Q: How can a small helical binder cover a site where nonpolar side chains lie among arginines, next to a loop at the start of the chain? The target is a RimJ/RimL family protein N-acetyltransferase from Sphingomicrobium.

Target: MGAHPAPVLTTERLILRGFVAEDFVAKQAIMEKPEVHRYLGSPMTRSEHWRRVVSAVGQWIVRGYGGWMVVRQSDDRLIGDLGLFDAQRGIGFDGEPEMGWIFDPEAQGRGYAREACEAVLDWADRELCRDIWAIIEPANRPSFALAEKLGFAVVDRAELNGEPIDILKRVPRP

Starting minibinder: MSSSSDSDSEAFEEMREFFDEEMMERVYEYIEKHGPEGEEAVIIAFHGLMEFYQQGQISAEEAAAYFKRFLSR

Backbone model:
């Protein structure tokens, strides 16, 4: 059992592990890339970002699920993060796990997102055995393609901050 | 080199103010078991639980129970 609360998942090319303080600089650099931060709105202070990250670690302890840092085995580089969270969005699935992912643009297009997401969902099917939710902008075709391969299906539509979103659900595999 | 810094010392003082002596003994046992990685994990876990507590999502008693379970791993 490692010192940090998140379980470690190992795939062919990736290690998924809990956040450590040394990750923060690289995680912040990924979040600041234009292809990534366009959905962030107002800039987040370093202190606000840190509190969000440690809160995600607290989520592991309180809820039994949370986020993982995605490390590429070939060069030990942090290439993204993904996980499960309860965003309390008020759009029909409050209290249920929602899945999201953010990957470094420089690592996209190589199947890493699918590989990481499959590992997380295999873990979730064993350890939680719960429906998993996601939200995706209607125009985001790559995210829909990935979500479909992972077993998500659109079940509803809503608005978030005045923008349309699709609500997707995945039923756990036996 | 000391593992303590001004911010690390502040975290442990906050823990002492929030938790009883039995919990602090568990903290030190955890750190002894896991070394410097364990110290970091304890500080991050504590601050993460305090975010839940400060937001009113858990009580102080629940935070202590969650922290105790974490330290027993």
């Amino acid at each position: 059992m490692g010192a940090h609360p998140a379980p470690v998942l190992t795939t062919e090319r990736l290690i998924l592990r809990g956040f450590v303080a040394e990750d923060f600089v690289a995680k912040q650099a990924i979040m600041e890339k234009p292809e990534v931060h366009r959905y962030l709105g107002s800039p987040m202070t370093r202190s606000e970002h840190w509190r969000r990250v440690v809160s995600a670690v607290g989520q592991w302890i309180v809820r039994g699920y949370g986020g993982w840092m995605v490390v590429r085995q070939s060069d030990d580089r942090l290439i993204g993060d993904l996980g499960l969270f309860d965003a309390q969005r008020g759009i029909g699935f409050d209290g249920e796990p929602e899945m999201g992912w953010i990957f470094d643009p420089e690592a996209q297009g190589r199947g890493y997102a699918r590989e990481a997401c499959e590992a997380v969902l295999d873990w979730a099917d064993r350890e939680l055995c719960r429906d998993i939710w996601a939200i995706i902008e209607p125009a985001n075709r790559p995210s829909f393609a990935l979500a479909e391969k992972l077993g998500f299906a659109v079940v509803d539509r809503a608005e978030l901050n005045g923008e349309p979103i699709d609500i997707l659900k995945r039923v756990p595999r036996p | 080199m000391s593992s303590s810094s001004d911010s690390d010392s502040e975290a442990f003082e906050e823990m002492r103010e929030f938790f009883d002596e039995e919990m602090m003994e568990r903290v030190y046992e955890y750190i002894e078991k896991h070394g410097p990685e364990g110290e970091e994990a304890v500080i991050i876990a504590f601050h993460g639980l305090m975010e839940f507590y400060q937001q009113g999502q858990i009580s102080a008693e629940e935070a202590a129970a969650y922290f105790k379970r974490f330290l027993s791993r």

A: It must bury nonpolar surface while leaving polar groups access to water or a partner. All structures and outcomes discussed here are computed, with each design judged at its predicted interface, and none is measured.

Q: What happens with glutamine in place of Tyr30 and histidine in place of Arg69?

A: This candidate comes out far behind the start in the prediction. Tyr30 lies against the target's Ala3 and hydrogen-bonds to its backbone, while Arg69 grazes target Ile61. Neither replacement holds a contact, and the binder's Glu40 and Ile44 lose touch with target His4 and Val54, respectively. Either substitution could be responsible.

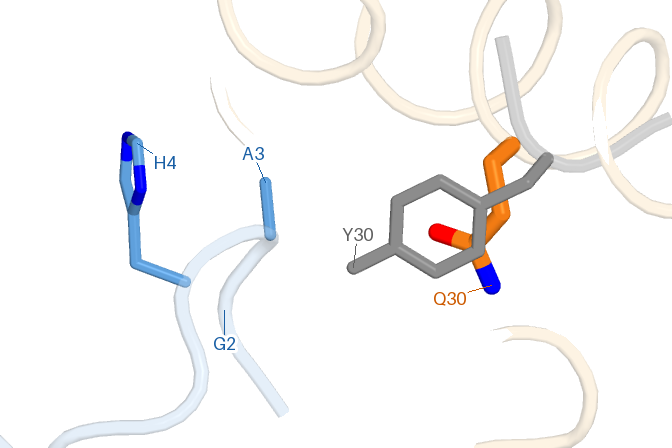
Glutamine in place of Tyr30, near target Gly2, Ala3 and His4, with the old side chain gray, the new one orange and target residues blue. Throughout, dashed lines are the polar contacts of just the one model drawn; the text counts only contacts that most of the models share.

Q: And phenylalanine in place of Ile44, with lysine in place of Phe70?

A: The pair ranks lower than the start. Phe44 keeps target Phe19 and Val57 and adds Val20, Ala21 and Trp50, but loses Val54. Lys70 trades packing against target Pro5 and Ile61 for hydrogen bonds to the Gly2 and Ala3 backbone. Other contacts with target Ala3 and His4 disappear, so the losses may outweigh the gains.

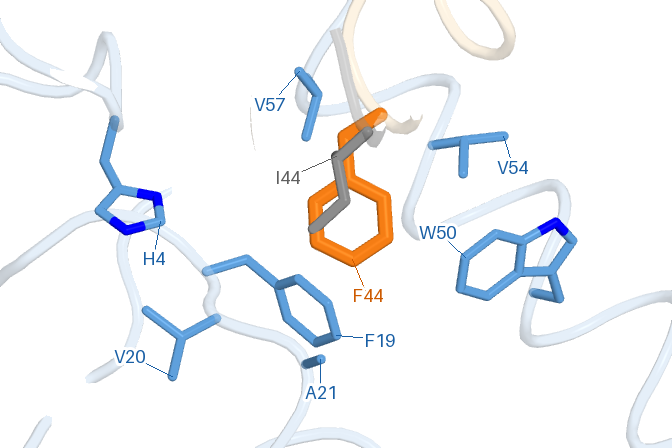
Phenylalanine in place of Ile44, with target residues including Phe19, Trp50, Val54 and Val57.

Q: What about tyrosine in place of His34 and leucine in place of Ala41?

A: This candidate comes out ahead in the prediction and becomes the running best. Both positions still touch target Ala3, and position 41 also keeps target His4, although the binder's Glu37 and Glu40 lose contacts with that loop. Larger side chains may cover it more fully, but their separate contributions are unknown.

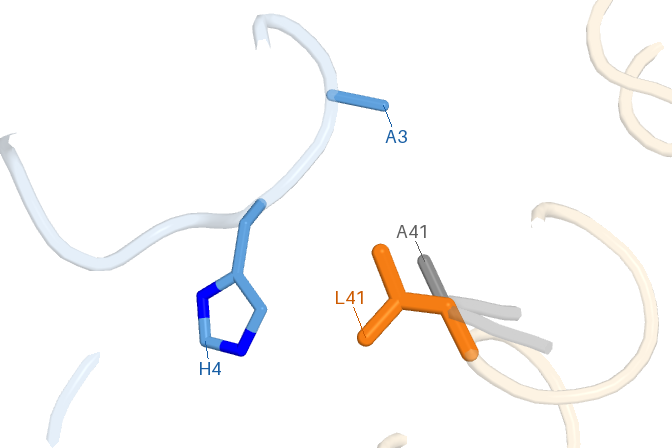
Leucine in place of Ala41, beside target Ala3 and His4.

Q: On that design, what does arginine in place of Gln57 do?

A: It is predicted to be neutral, so Gln57 stays. Glutamine hydrogen-bonds to target Arg63, whereas arginine forms a salt bridge with target Asp86 and brings its positive charge near Arg63. Attraction and repulsion may cancel.

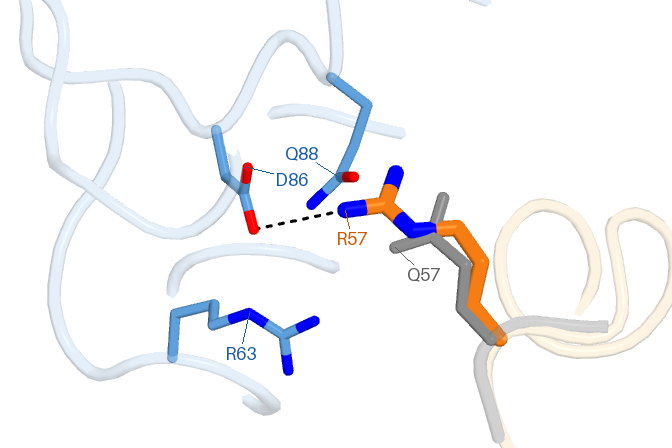
Arginine in place of Gln57, with target Arg63, Asp86 and Gln88.

Q: And glutamine in place of Ile58?

A: The calculation disfavors it. Isoleucine rests against target Val62, which glutamine only brushes, and the binder's Tyr66 loses a hydrogen bond to that valine's backbone. A polar amide is probably a poorer neighbor for valine.

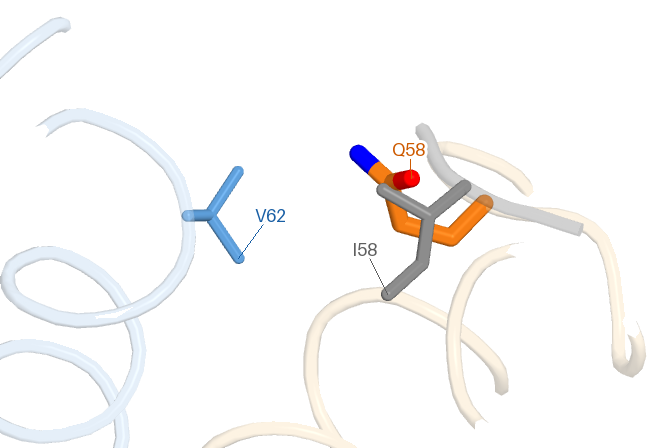
Glutamine in place of Ile58, beside target Val62.

Q: How about asparagine in place of Glu40 with aspartate in place of Phe52?

A: This is expected to be a much weaker binder. Asn40 removes a negative charge near target Glu22 but gives up contact with Ala21. Asp52 gains a hydrogen bond to target Ser55 and a salt bridge with Arg63, yet abandons the target's Gly58, Gln59 and Val62, which phenylalanine covers. The polar bonds plausibly fail to repay the lost packing.

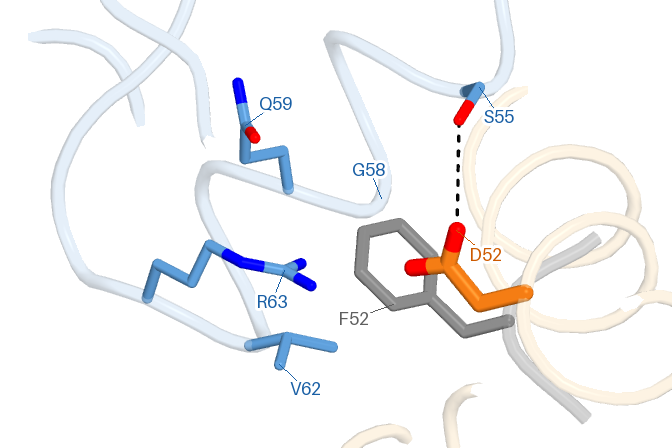
Aspartate in place of Phe52, with target Ser55, Gly58, Gln59, Val62 and Arg63.

Q: What of histidine in place of Leu41 and methionine in place of Arg73?

A: Together they rank far lower than the running best. Where leucine lies against target Ala3 and His4, histidine touches Gly2 and His4 and hydrogen-bonds to the Ala3 backbone. Met73 exchanges arginine's bonds to the target's Ala3 and His4 backbone for contact with Pro5. This candidate alone cannot separate the two effects.

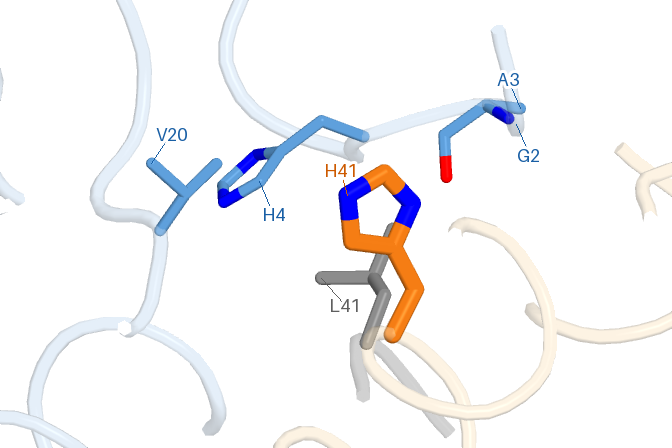
Histidine in place of Leu41, with target Gly2, Ala3, His4 and Val20.

Q: And leucine in place of Ala45?

A: It comes out behind in the prediction. Alanine scarcely reaches target Ile61, while leucine meets Pro5, Val57 and Ile61. The binder's Glu40 and Leu41 also gain contacts, but its Phe52, Ile58 and Phe70 lose some. The added bulk may shift the surrounding packing.

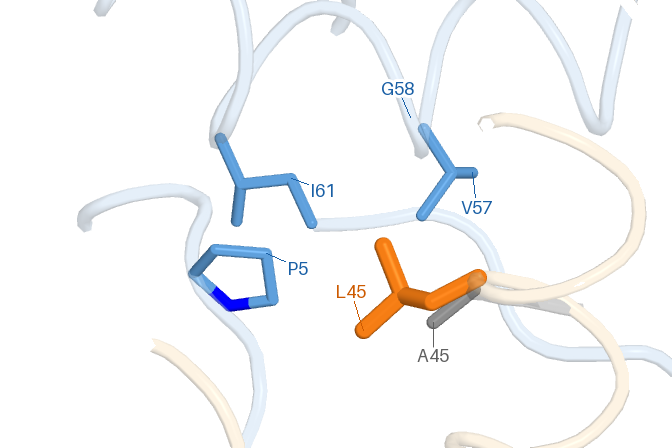
Leucine in place of Ala45, with target Pro5, Val57, Gly58 and Ile61.

Q: What does methionine in place of Arg73 do alone?

A: It ranks about level, and Arg73 stays. Hydrogen bonds to the backbone of target Ala3 and His4 again give way to contact with Pro5. That suggests His41 is the main cause of the earlier pair's large drop.

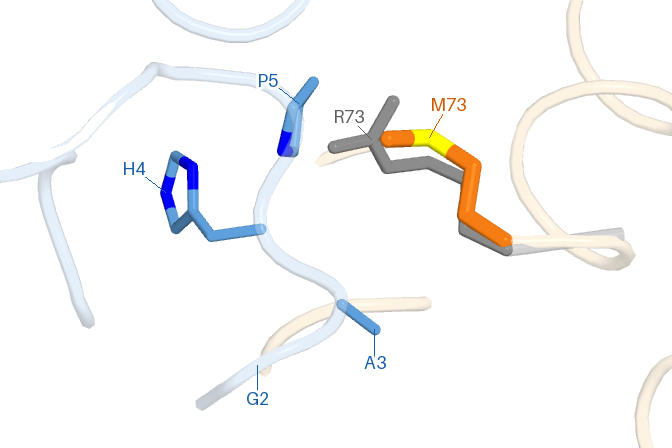
Methionine in place of Arg73, with target Gly2 through Pro5.

Q: What about glutamine in place of Leu41 and histidine in place of Leu49?

A: The calculation strongly disfavors them. In the running best, Leu41 covers target Ala3 and His4, and Leu49 meets target Ile61. This candidate cannot be placed reliably on the target, so its contacts are unknown, though lost nonpolar packing is a reasonable guess.

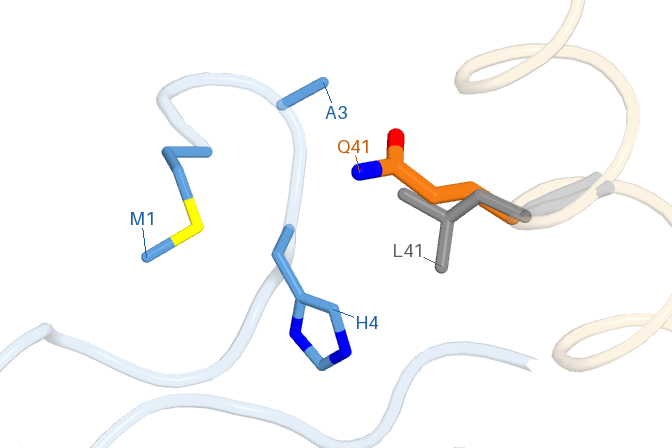
Glutamine in place of Leu41, overlaid on the earlier design's pose, with target Met1, Ala3 and His4.

Q: And arginine in place of Tyr30?

A: That is predicted to be deleterious. Ring packing against target Ala3 becomes a hydrogen bond to its backbone. Meanwhile the binder's Glu37 sits near the like-charged target Glu22, and binder Tyr66 loses its bond to target Val62. A ring may seat this region better.

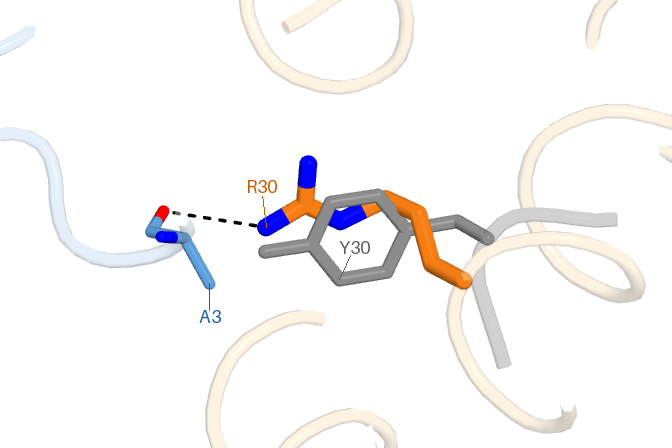
Arginine in place of Tyr30, beside target Ala3.

Q: How does leucine in place of Phe52 fare?

A: It is favored by the calculation and joins the running best. Leucine covers target Gly58, Gln59 and Val62, as phenylalanine does. Binder Glu51 gains a salt bridge with target Arg51, and binder Gln57 reaches target Gln88, although the binder's Tyr66 loses its bond to target Val62 and its Phe70 leaves target Pro5. Unlike aspartate, leucine is nonpolar, and its smaller size than phenylalanine may let the helix settle better.

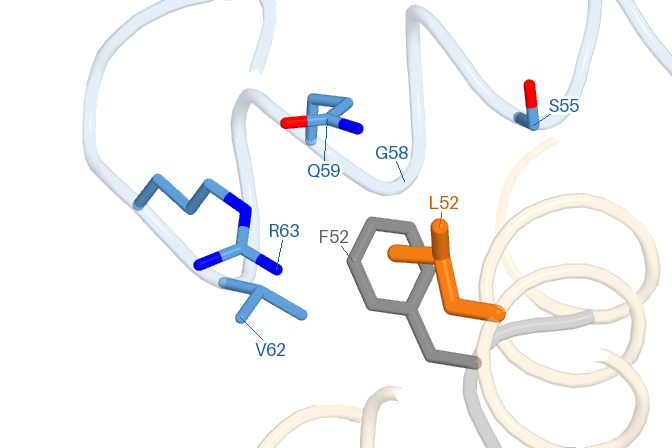
Leucine in place of Phe52, with target residues including Gly58, Gln59 and Val62.

Q: What follows from phenylalanine in place of His47 and glutamine in place of Gly48?

A: The candidate falls far behind in the prediction. His47 skims target Trp50 and Val54, whereas Phe47 has no lasting partner. Gln48 presses against target Ser55 and Gly58, which glycine only grazes. Despite gains at binder Tyr30 and Leu41, its Ile44 loses target Phe19, Val20 and Ala21. Bulk at position 48 might displace the helix, but neither substitution is isolated.

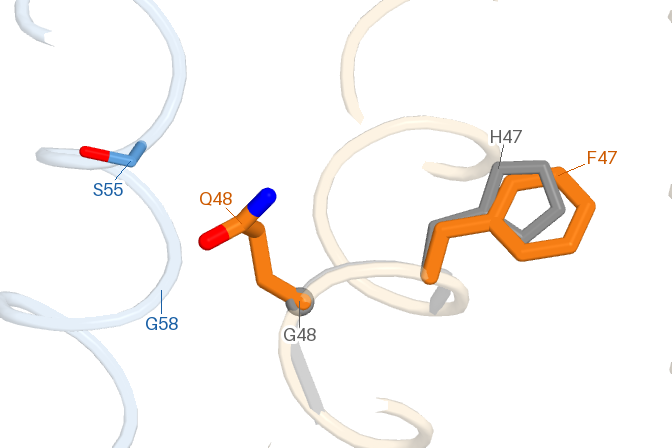
Glutamine in place of Gly48 and phenylalanine in place of His47, with target Ser55 and Gly58 and the old binder overlaid on the new pose.

Q: And phenylalanine in place of Tyr66?

A: The prediction is essentially unchanged, so Tyr66 stays. Both rings lie against target Ile61 and Val62, suggesting the hydroxyl matters little here. Binder Glu40 gains a hydrogen bond to the target's Ala21 backbone without evident benefit.

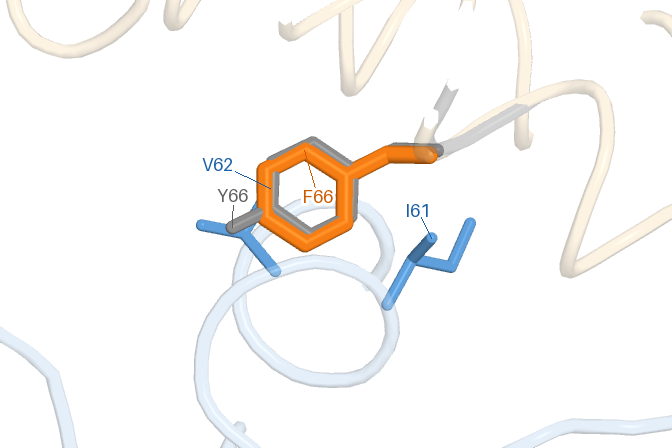
Phenylalanine in place of Tyr66, beside target Ile61 and Val62.

Q: What about glutamate in place of Asp6?

A: It is predicted to be neutral and is not kept. Neither side chain in this binder loop holds a contact with the target.

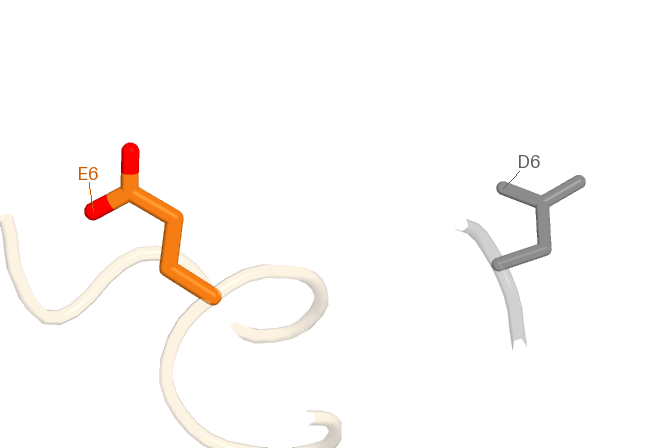
Glutamate in place of Asp6, with the old binder overlaid on the new pose and no target residue near enough to draw.

Q: And glutamate in place of Ser2, with threonine in place of Ser59?

A: They rank alongside the running best, which stands. Neither loop position engages the target consistently, before or after.

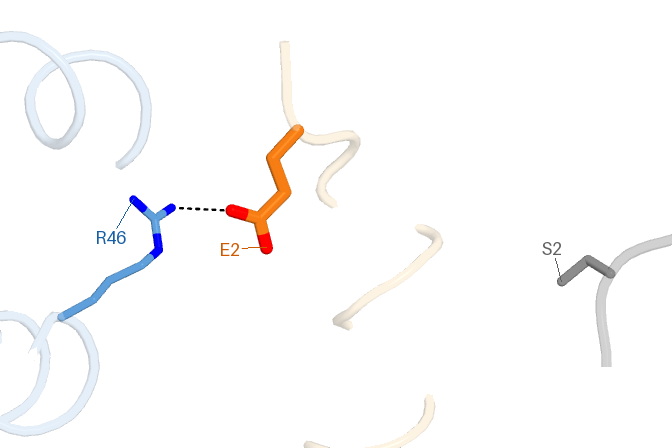
Glutamate in place of Ser2, with target Arg46 and the old binder overlaid on the new pose.

Q: What about phenylalanine in place of Tyr30 and glutamine in place of His47?

A: The pair comes out about even in the prediction and is not adopted. Phe30 firms up tyrosine's now faint contact with target Ala3. Gln47 hydrogen-bonds to target Trp50 and lies against Val54, both of which histidine only skims, and binder Phe70 regains target Pro5. The contacts do not explain the lack of improvement.

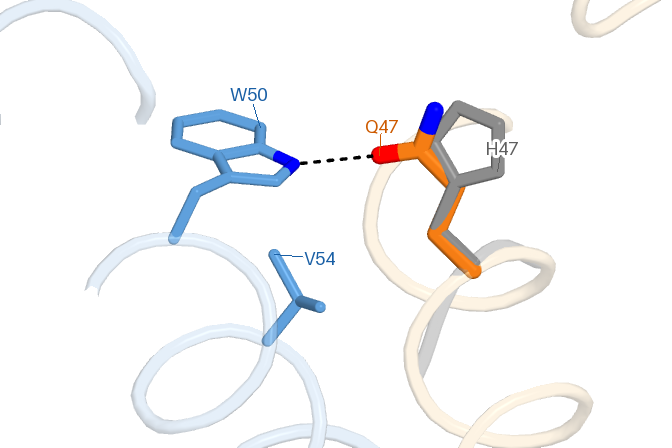
Glutamine in place of His47, beside target Trp50 and Val54.

Q: Which design is best overall?

A: The one carrying Tyr34, Leu41 and Leu52. It ranks far higher than the start, and its interface is predicted with confidence.

Its sequence: MSSSSDSDSEAFEEMREFFDEEMMERVYEYIEKYGPEGEELVIIAFHGLMELYQQGQISAEEAAAYFKRFLSR

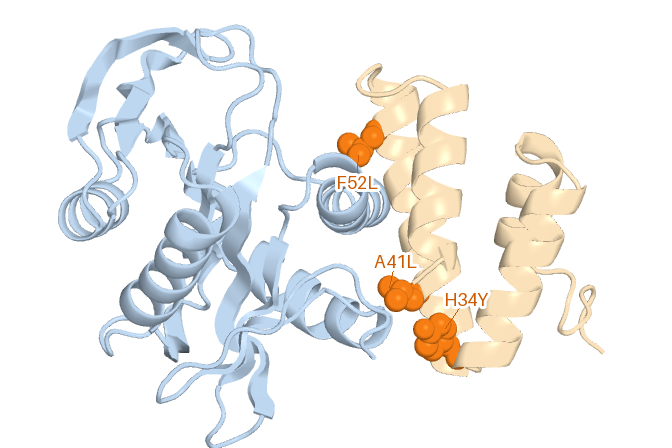
The final complex, with the target pale blue, the binder pale orange and side chains that differ from the start as orange spheres.

Q: So what does this target want from a binder?

A: The predictions favor a largely nonpolar face. Binder Tyr34 and Leu41 cover the target loop around Ala3, and binder Ile44 spans target Phe19 to Ala21, Trp50, Val54 and Val57. The binder's Leu49, Leu52, Ile58, Tyr66 and Phe70 cover the target helix around Ile61 and Val62, with leucine preferred at 52 and either ring accepted at 66. Polar partners complete the face: binder Glu51 for target Arg51, and binder Gln57 for target Arg63.

They also favor keeping a ring at binder position 30 and small residues at 45 and probably 48. They argue against polar replacements at 41 and 58, and possibly at 49, 52 and 70, where the evidence comes only from paired substitutions. Here, trading packing for a new hydrogen bond or salt bridge brings no predicted gain.